Researcher: The target is the putative ABC transporter ATP-binding protein YknY: MTTTTPGGPVQAVLQLKALTRVHGTGAAEVHALRGIDLDVRAGELVAVMGPSGSGKSTLLTLAGGLDHPTSGQVIVEGTDITAASRSQLAALRRRSIGYVFQDYNLIPALTAAENIALPRELDGVRAGRARKEALAALAEMGLADLADRFPDEMSGGQQQRVAIARALVGDRRLVLADEPTGALDSETGEAVLGLLRSRCDAGAAGVLVTHEPRFAAWADRVVFLRDGSVVDQTLRTGAEELLAGEGAR

The starting nanobody, numbered sequentially like the target, is: QVQLVETGGGLVQTGGSLRLSCKASGRINSDYVIGWFRQAPGKERDFVAKITLSNGATTYADSVKGRFTISRDNASNMVYLLMNNLKPEDTAVYYCAARRVGTPGGTGAEGYDYWGQGTQVTVSS

Predicted complex (target, then binder):
């Protein structure tokens, strides 16, 4: 029996324990992750940075339940999801995990509001309520007028904000963002980071994969990956020093 | 403009408890995060805990979780830090600070725009 005191027990929303991922076999093996330990707490935004091929996207893919680790554990909201079935992982993504894809991944046949409402509807929320939530999310992002537009009737920046709204709908406790600003101008990128920061301030846990130092400064911690391993962790204040020494390579 | 005033510091024995209070005034509203930081002599200012005023969401430094509790009373614009099981290493000047939700900085002191004058907490053996 565990005891709980004021200040609460560990508030890790995401826990990665000795996480590995190996692709291929024999001489063609690629060790994408070589034993990652990472905890992300409620209210915390963690930036993951590193050179191309360092394992950043693989880390997010495993954390989001889009792939299974070779070994180690993925724990979300206290539940070990390491060996969960495809249907269990789909339910988790509908309910608990918001994933912002680099390429937006909006369904072309659905409007902006319909794209945002879909995870809620798939989780059993009535269509009227799911649409009301989607409209509120669009309004928060300054996109209320786009509710009935399809993805091909929106700019890339607008599509990205819709994808973020979809990831945030339903008070998800874990938000994972894979280069969410990679194709956006700097003002649009900062607005996206403000939204992610705001959700974390409200109690969500967030992981941001980015190569841009100015966006990493929005995080509470920066975790630097190289060759599938964590090579440094630092508070936001130290991120510029790490990036000056490592990101230029 | 936001003004912050801390009270409740003092001398306490190891294992004891104190409750710090932070009264916020001025243009404070629910769009703020209130944090507690502490600074021991010769040390940098360290994050202790924060609370988001709109919904009460909290974050704690590892060194204090399980012992300290941050809470709020939005009607009176008060934020409290209940410190239990105090240790000599908790000795410091404690500051409350405020920043807006969704701004850069997270738990880093440099991200907070408004600061109180601090209140001394001393934990004796």
């Amino acid at each position: 029996m565990t005891t709980t005191t004021p200040g609460g027990p560990v508030q890790a929303v995401l826990q990665l324990k000795a996480l590995t991922r190996v692709h291929g076999t024999g001489a063609a093996e690629v060790h994408a992750l070589r034993g990652i330990d990472l905890d992300v707490r409620a209210g915390e935004l963690v930036a993951v940075m590193g050179p191309s091929g360092s394992g950043k996207s693989t880390l997010l893919t495993l954390a989001g339940g889009l792939d299974h680790p070779t070994s180690g554990q993925v724990i979300v909201e206290g539940t070990d999801i390491t060996a969960a079935s495809r249907s269990q992982l789909a339910a988790l993504r509908r309910r608990s995990i918001g994933y912002v894809f680099q390429d937006y991944n909006l369904i072309p046949a659905l409007t902006a509001a319909e794209n945002i409402a879909l995870p809620r509807e798939l989780d059993g929320v009535r269509a009227g309520r799911a649409r009301k939530e989607a409209l509120a999310a669009l309004a928060e992002m300054g996109l209320a007028d786009l509710a009935d537009r399809f993805p091909d009737e929106m700019s890339g920046g607008q599509q990205q904000r819709v994808a973020i709204a979809r990831a945030l709908v339903g008070d998800r406790r874990l938000v994972l963002a894979d280069e969410p600003t990679g194709a956006l101008d700097s003002e649009t990128g900062e607005a996206v980071l403000g939204l992610l920061r705001s959700r974390c301030d409200a109690g969500a846990a967030g992981v941001l994969v980015t190569h841009e130092p100015r966006f990493a400064a929005w995080a509470d911690r920066v975790v630097f990956l190289r060759d599938g391993s964590v090579v440094d962790q630092t508070l936001r204040t130290g991120a510029e020093e790490l990036l000056a020494g490592e990101g230029a390579r | 403009q936001v003004q912050l005033v801390e009270t409740g510091g003092g001398l306490v024995q190891t294992g004891g408890s104190l409750r710090l209070s932070c009264k916020a005034s001025g243009r404070i509203n629910s769009d703020y995060v209130i944090g507690w930081f502490r600074q021991a002599p010769g040390k940098e200012r360290d994050f202790v805990a924060k609370i988001t005023l709109s919904n009460g969401a909290t974050t704690y430094a590892d060194s204090v979780k399980g012992r300290f509790t941050i809470s709020r009373d939005n009607a009176s614009n008060m934020v409290y830090l209940l410190m239990n099981n105090l240790k000599p290493e908790d000795t410091a000047v404690y500051y409350c600070a405020a920043r807006r939700v969704g701004t850069p900085g997270g738990t880093g002191a440099e991200g907070y725009d408004y600061w109180g004058q601090g209140t001394q907490v001393t934990v004796s053996s």

Modeller: Every structure and change in binding here is computed, not measured.

Researcher: What does the first step, R99K in the binder's CDR3, do?

Modeller: R99 forms a salt bridge with the target's D201, close to its positively charged R197. The variant ranks about level with the start, which remains the parent. Lysine keeps both relationships, so either positive side chain seems to serve.

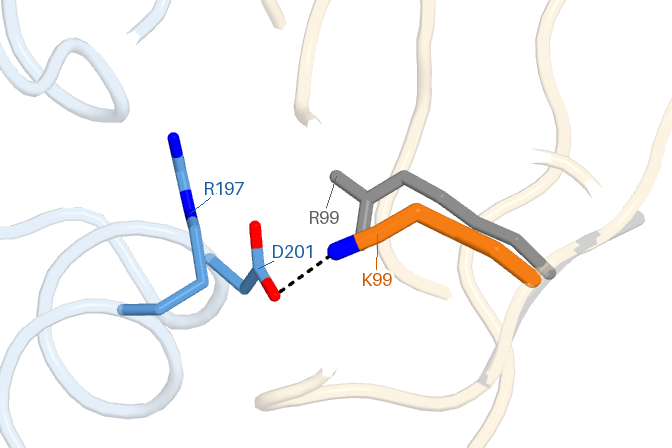
R99K beside target R197 and D201, with the old side chain gray, the new one orange and target residues blue. Throughout, dashed lines are the polar contacts of just the one model drawn; the discussion ignores those that don't recur across predictions.

Researcher: And T59R, in CDR2?

Modeller: T59 only grazes target A42 and G43. Predicted binding is essentially unchanged, so threonine stays. Arginine reaches target D220 and forms a salt bridge with E44, but also approaches the like charge of R41, while binder T69 loses a hydrogen bond to target G7. Gains and costs may cancel.

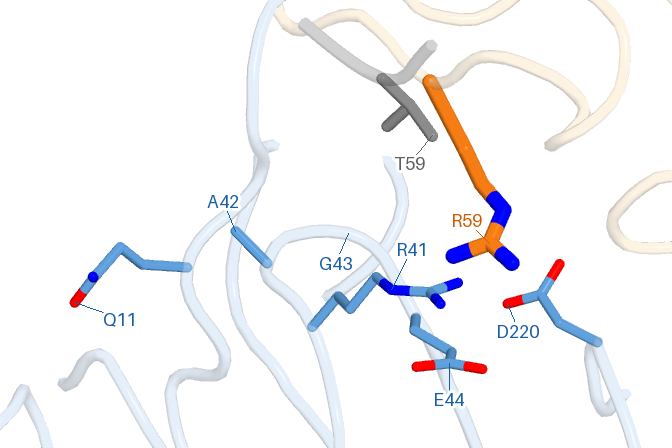
T59R with target R41, E44 and D220.

Researcher: What about G102Q, in CDR3?

Modeller: G102 hydrogen bonds through its backbone to target D201. The mutant ranks far lower, with no reliable placement on the target. The loop may need glycine's small size or backbone freedom to lie against this helix.

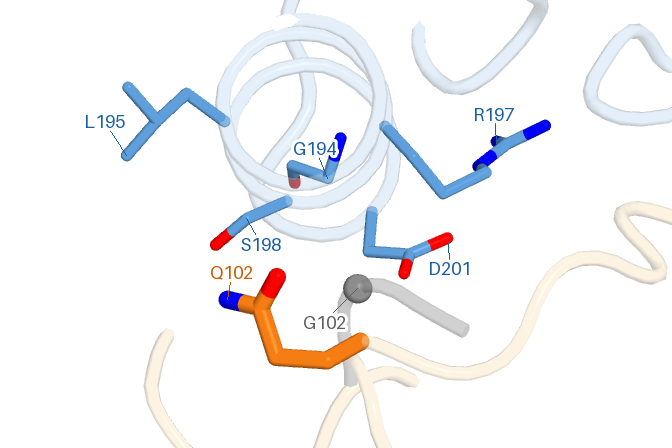
G102Q laid onto the parent's pose, near target R197, S198 and D201.

Researcher: How does P104D+E110W fare?

Modeller: In CDR3, P104 rests against target W218, and E110 forms a salt bridge with target R236. The pair ranks far lower, and no convincing complex emerges. Losing either contact could matter, but this step cannot separate them.

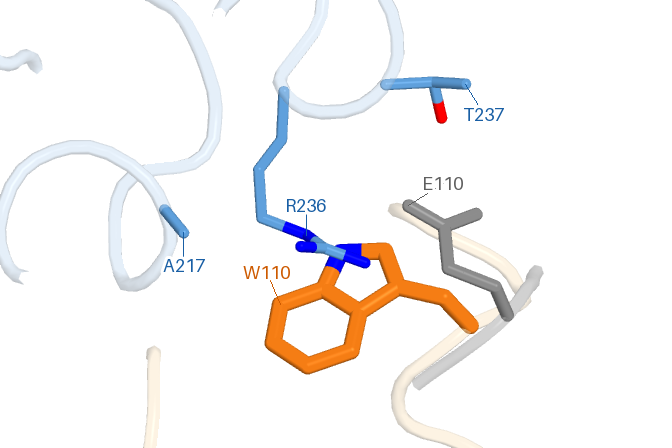
E110W laid onto the parent's pose, near target A217, R236 and T237.

Researcher: What happens with G105S+G106R?

Modeller: Both CDR3 glycines only brush the target, around D220. This variant is predicted to bind more tightly and becomes the parent. The pose shifts: S105 hydrogen bonds to target R197 and D220, R106 makes a backbone hydrogen bond with target A217, and binder T107 loses its bond to D220. The new bonds probably anchor the loop, though the credit belongs to the pair for now.

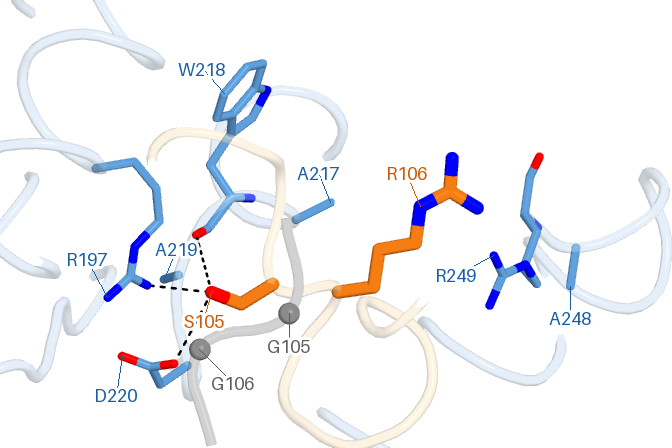
G105S+G106R with target R197, A217 and D220.

Researcher: Does Y112F, further along CDR3, change anything?

Modeller: Y112 has no lasting contact with the target. The ranking hardly moves, so tyrosine stays. Phenylalanine makes no steady contact either, suggesting the hydroxyl matters little, although binder K50 loses its salt bridge to target D201.

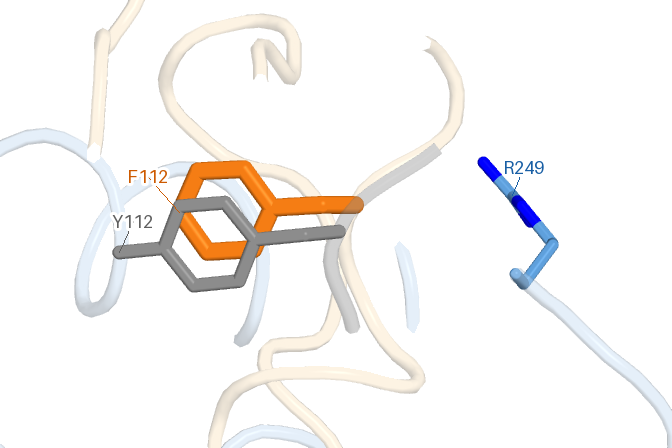
Y112F with target R249.

Researcher: What about E110L?

Modeller: In the parent's shifted pose, E110 lies against target E240, acid beside acid. The mutant ranks higher and is carried forward. Leucine finds no steady partner, so the gain probably comes from removing repulsion.

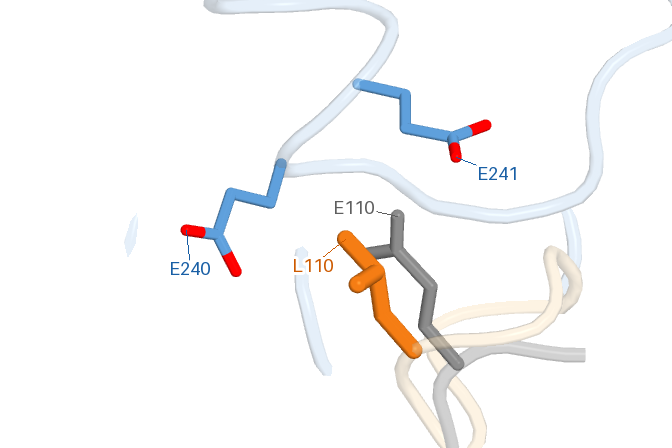
E110L with target E240 and E241.

Researcher: And P104T?

Modeller: P104 still sits against target W218. Threonine ranks far lower, leaving the binder without a dependable pose. This single mutation shows that proline matters, perhaps because its ring both fits the tryptophan and stiffens the loop.

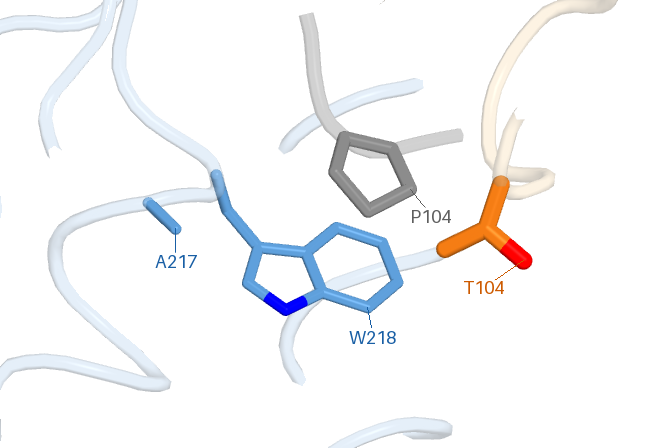
P104T laid onto the parent's pose, near target A217 and W218.

Researcher: How about P104M+R106T?

Modeller: P104 contacts target W218, while R106 lies against target A217 and bonds to its backbone. Together the mutations rank far lower, with no trustworthy pose. Their effects cannot be separated, but all three variants lacking P104 have now lost the pose, which points to the proline.

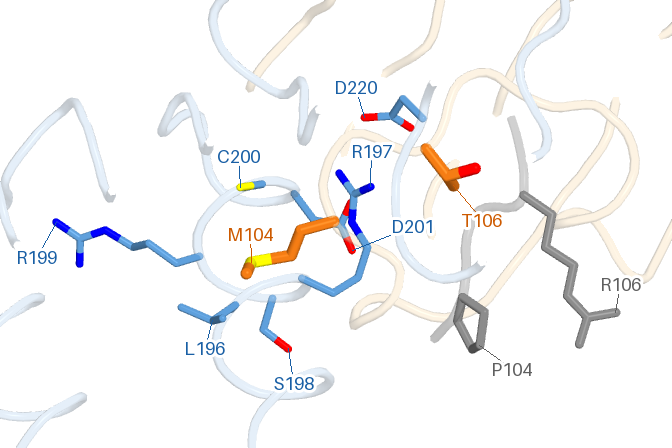
P104M+R106T laid onto the parent's pose, near target R197, D201 and D220.

Researcher: What does R106Q do?

Modeller: It replaces the arginine resting on target A217. Binding is predicted to be weaker, so arginine stays. The backbone hydrogen bond survives, but the packing goes and the pose shifts. Arginine's length or charge may help seat the loop.

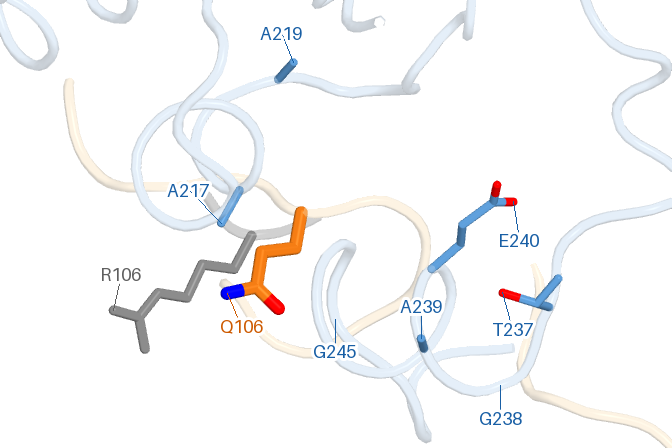
R106Q with target A217, A219 and E240.

Researcher: And the reversion S105G?

Modeller: S105 hydrogen bonds to target R197 and D220. The reversion ranks lower and is dropped. The pose moves, and glycine makes a backbone bond with target W218 in place of those two. Serine therefore contributes in its own right, probably because its hydroxyl can both accept and donate hydrogen bonds.

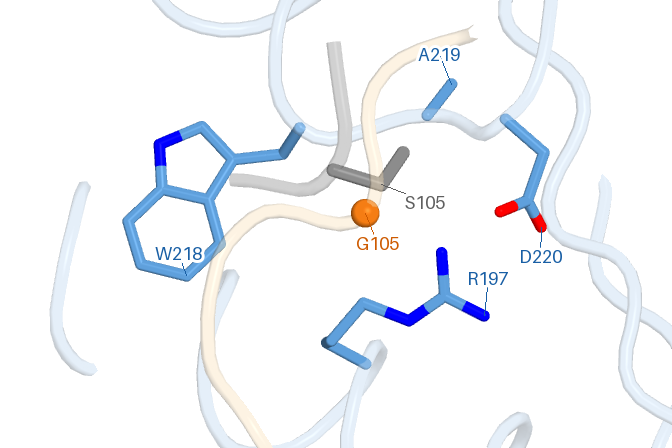
S105G with target R197, W218 and D220.

Researcher: What about V101T, also in CDR3?

Modeller: V101 nestles against target S198 and D201. The mutant is predicted to bind more weakly. Threonine keeps only the D201 contact, although binder G102 gains a backbone hydrogen bond to S198. The shapes are similar, so a nonpolar surface seems to suit this spot better.

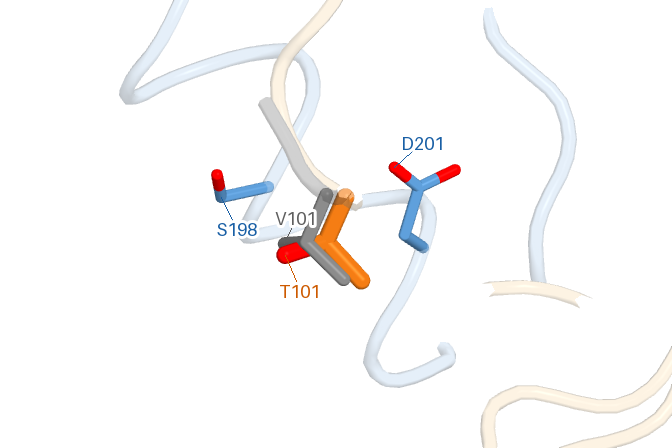
V101T with target S198 and D201.

Researcher: How does T52N fare, in CDR2?

Modeller: T52 sits against target D201 and hydrogen bonds to its backbone. Asparagine ranks far lower, so threonine stays. Both contacts persist, though the pose shifts, and they do not explain so large a drop.

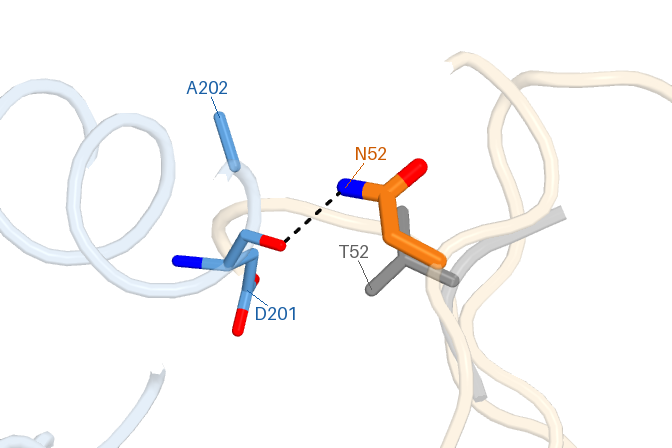
T52N with target D201 and A202.

Researcher: And G108S, in CDR3?

Modeller: G108 makes no consistent target contact. This variant ranks lower and is set aside. Serine makes none either, so the contacts offer no explanation; the loop may need glycine's flexibility.

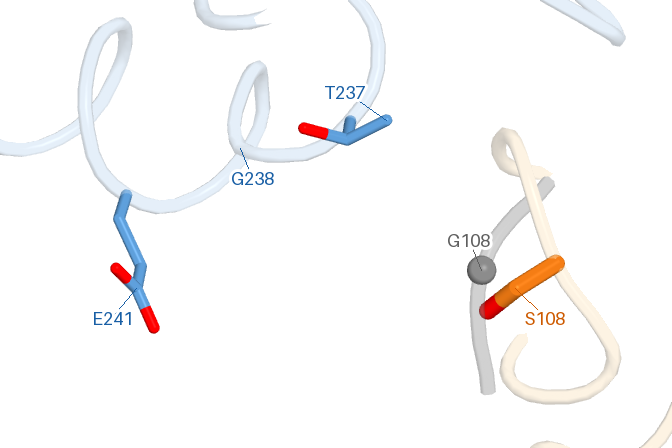
G108S with target T237, G238 and E241.

Researcher: What does R106Y do?

Modeller: The parent's R106 both packs against target A217 and bonds to its backbone. Predicted binding is weaker with tyrosine. Both contacts remain, but the pose shifts, binder S105 gains a bond to the backbone of target W218, and binder V101 comes off target D201. Packing on A217 is thus not enough. Glutamine and tyrosine are both neutral, so arginine's charge may be what helps, though no salt bridge confirms it.

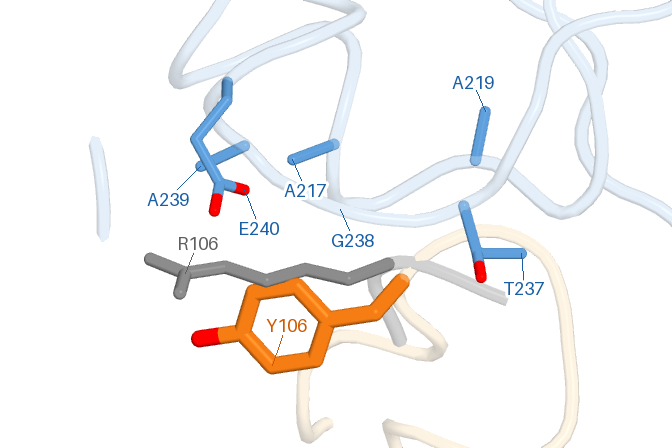
R106Y with target A217, A219 and E240.

Researcher: And T107Y?

Modeller: T107, in CDR3, touches only target D220. The mutant is predicted to bind more tightly and becomes the parent. In a shifted pose, tyrosine lies across target A216, A217, R221 and V222 and makes a backbone hydrogen bond with A219. Its broad ring probably covers a largely nonpolar patch that threonine cannot span.

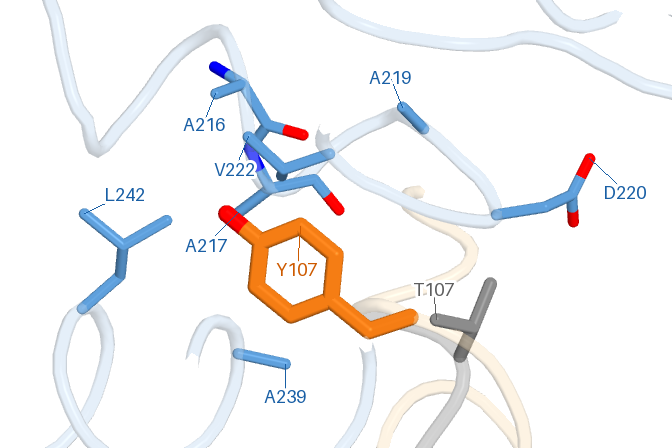
T107Y with target A216, A217, A219 and V222.

Researcher: Which design is best overall?

Modeller: That one, carrying G105S+G106R+T107Y+E110L. It ranks far higher than the start, with a confidently predicted interface. Its sequence is: QVQLVETGGGLVQTGGSLRLSCKASGRINSDYVIGWFRQAPGKERDFVAKITLSNGATTYADSVKGRFTISRDNASNMVYLLMNNLKPEDTAVYYCAARRVGTPSRYGALGYDYWGQGTQVTVSS

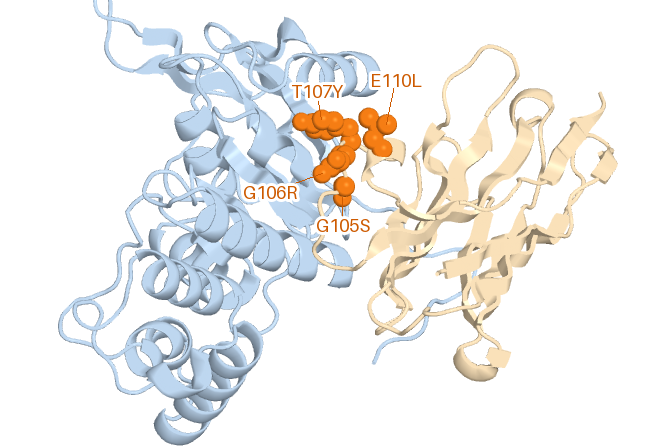
The final complex, target pale blue and binder pale orange, with side chains that differ from the start as orange spheres.

Researcher: What does this target want from a binder?

Modeller: The predictions favor a binder that surrounds target D201. Binder K50 and R99 supply positive charges, with lysine also acceptable at 99. V33 and V101 supply small nonpolar side chains, while T52 and the backbone of G102 make hydrogen bonds.

Along the target's stretch from A216 to V222, they favor binder proline at 104 against W218, serine at 105 linking R197 and D220, arginine at 106, and a broad ring like tyrosine at 107. Binder 110 does better neutral than acidic once it sits near target E240.

They argue against replacing the binder's P104, giving G102 or G108 a side chain, making 101 polar, putting asparagine at 52, or putting glutamine or tyrosine at 106. Nor do they reward every added salt bridge: the one from binder position 59, which also brings like charges together, yields no predicted gain.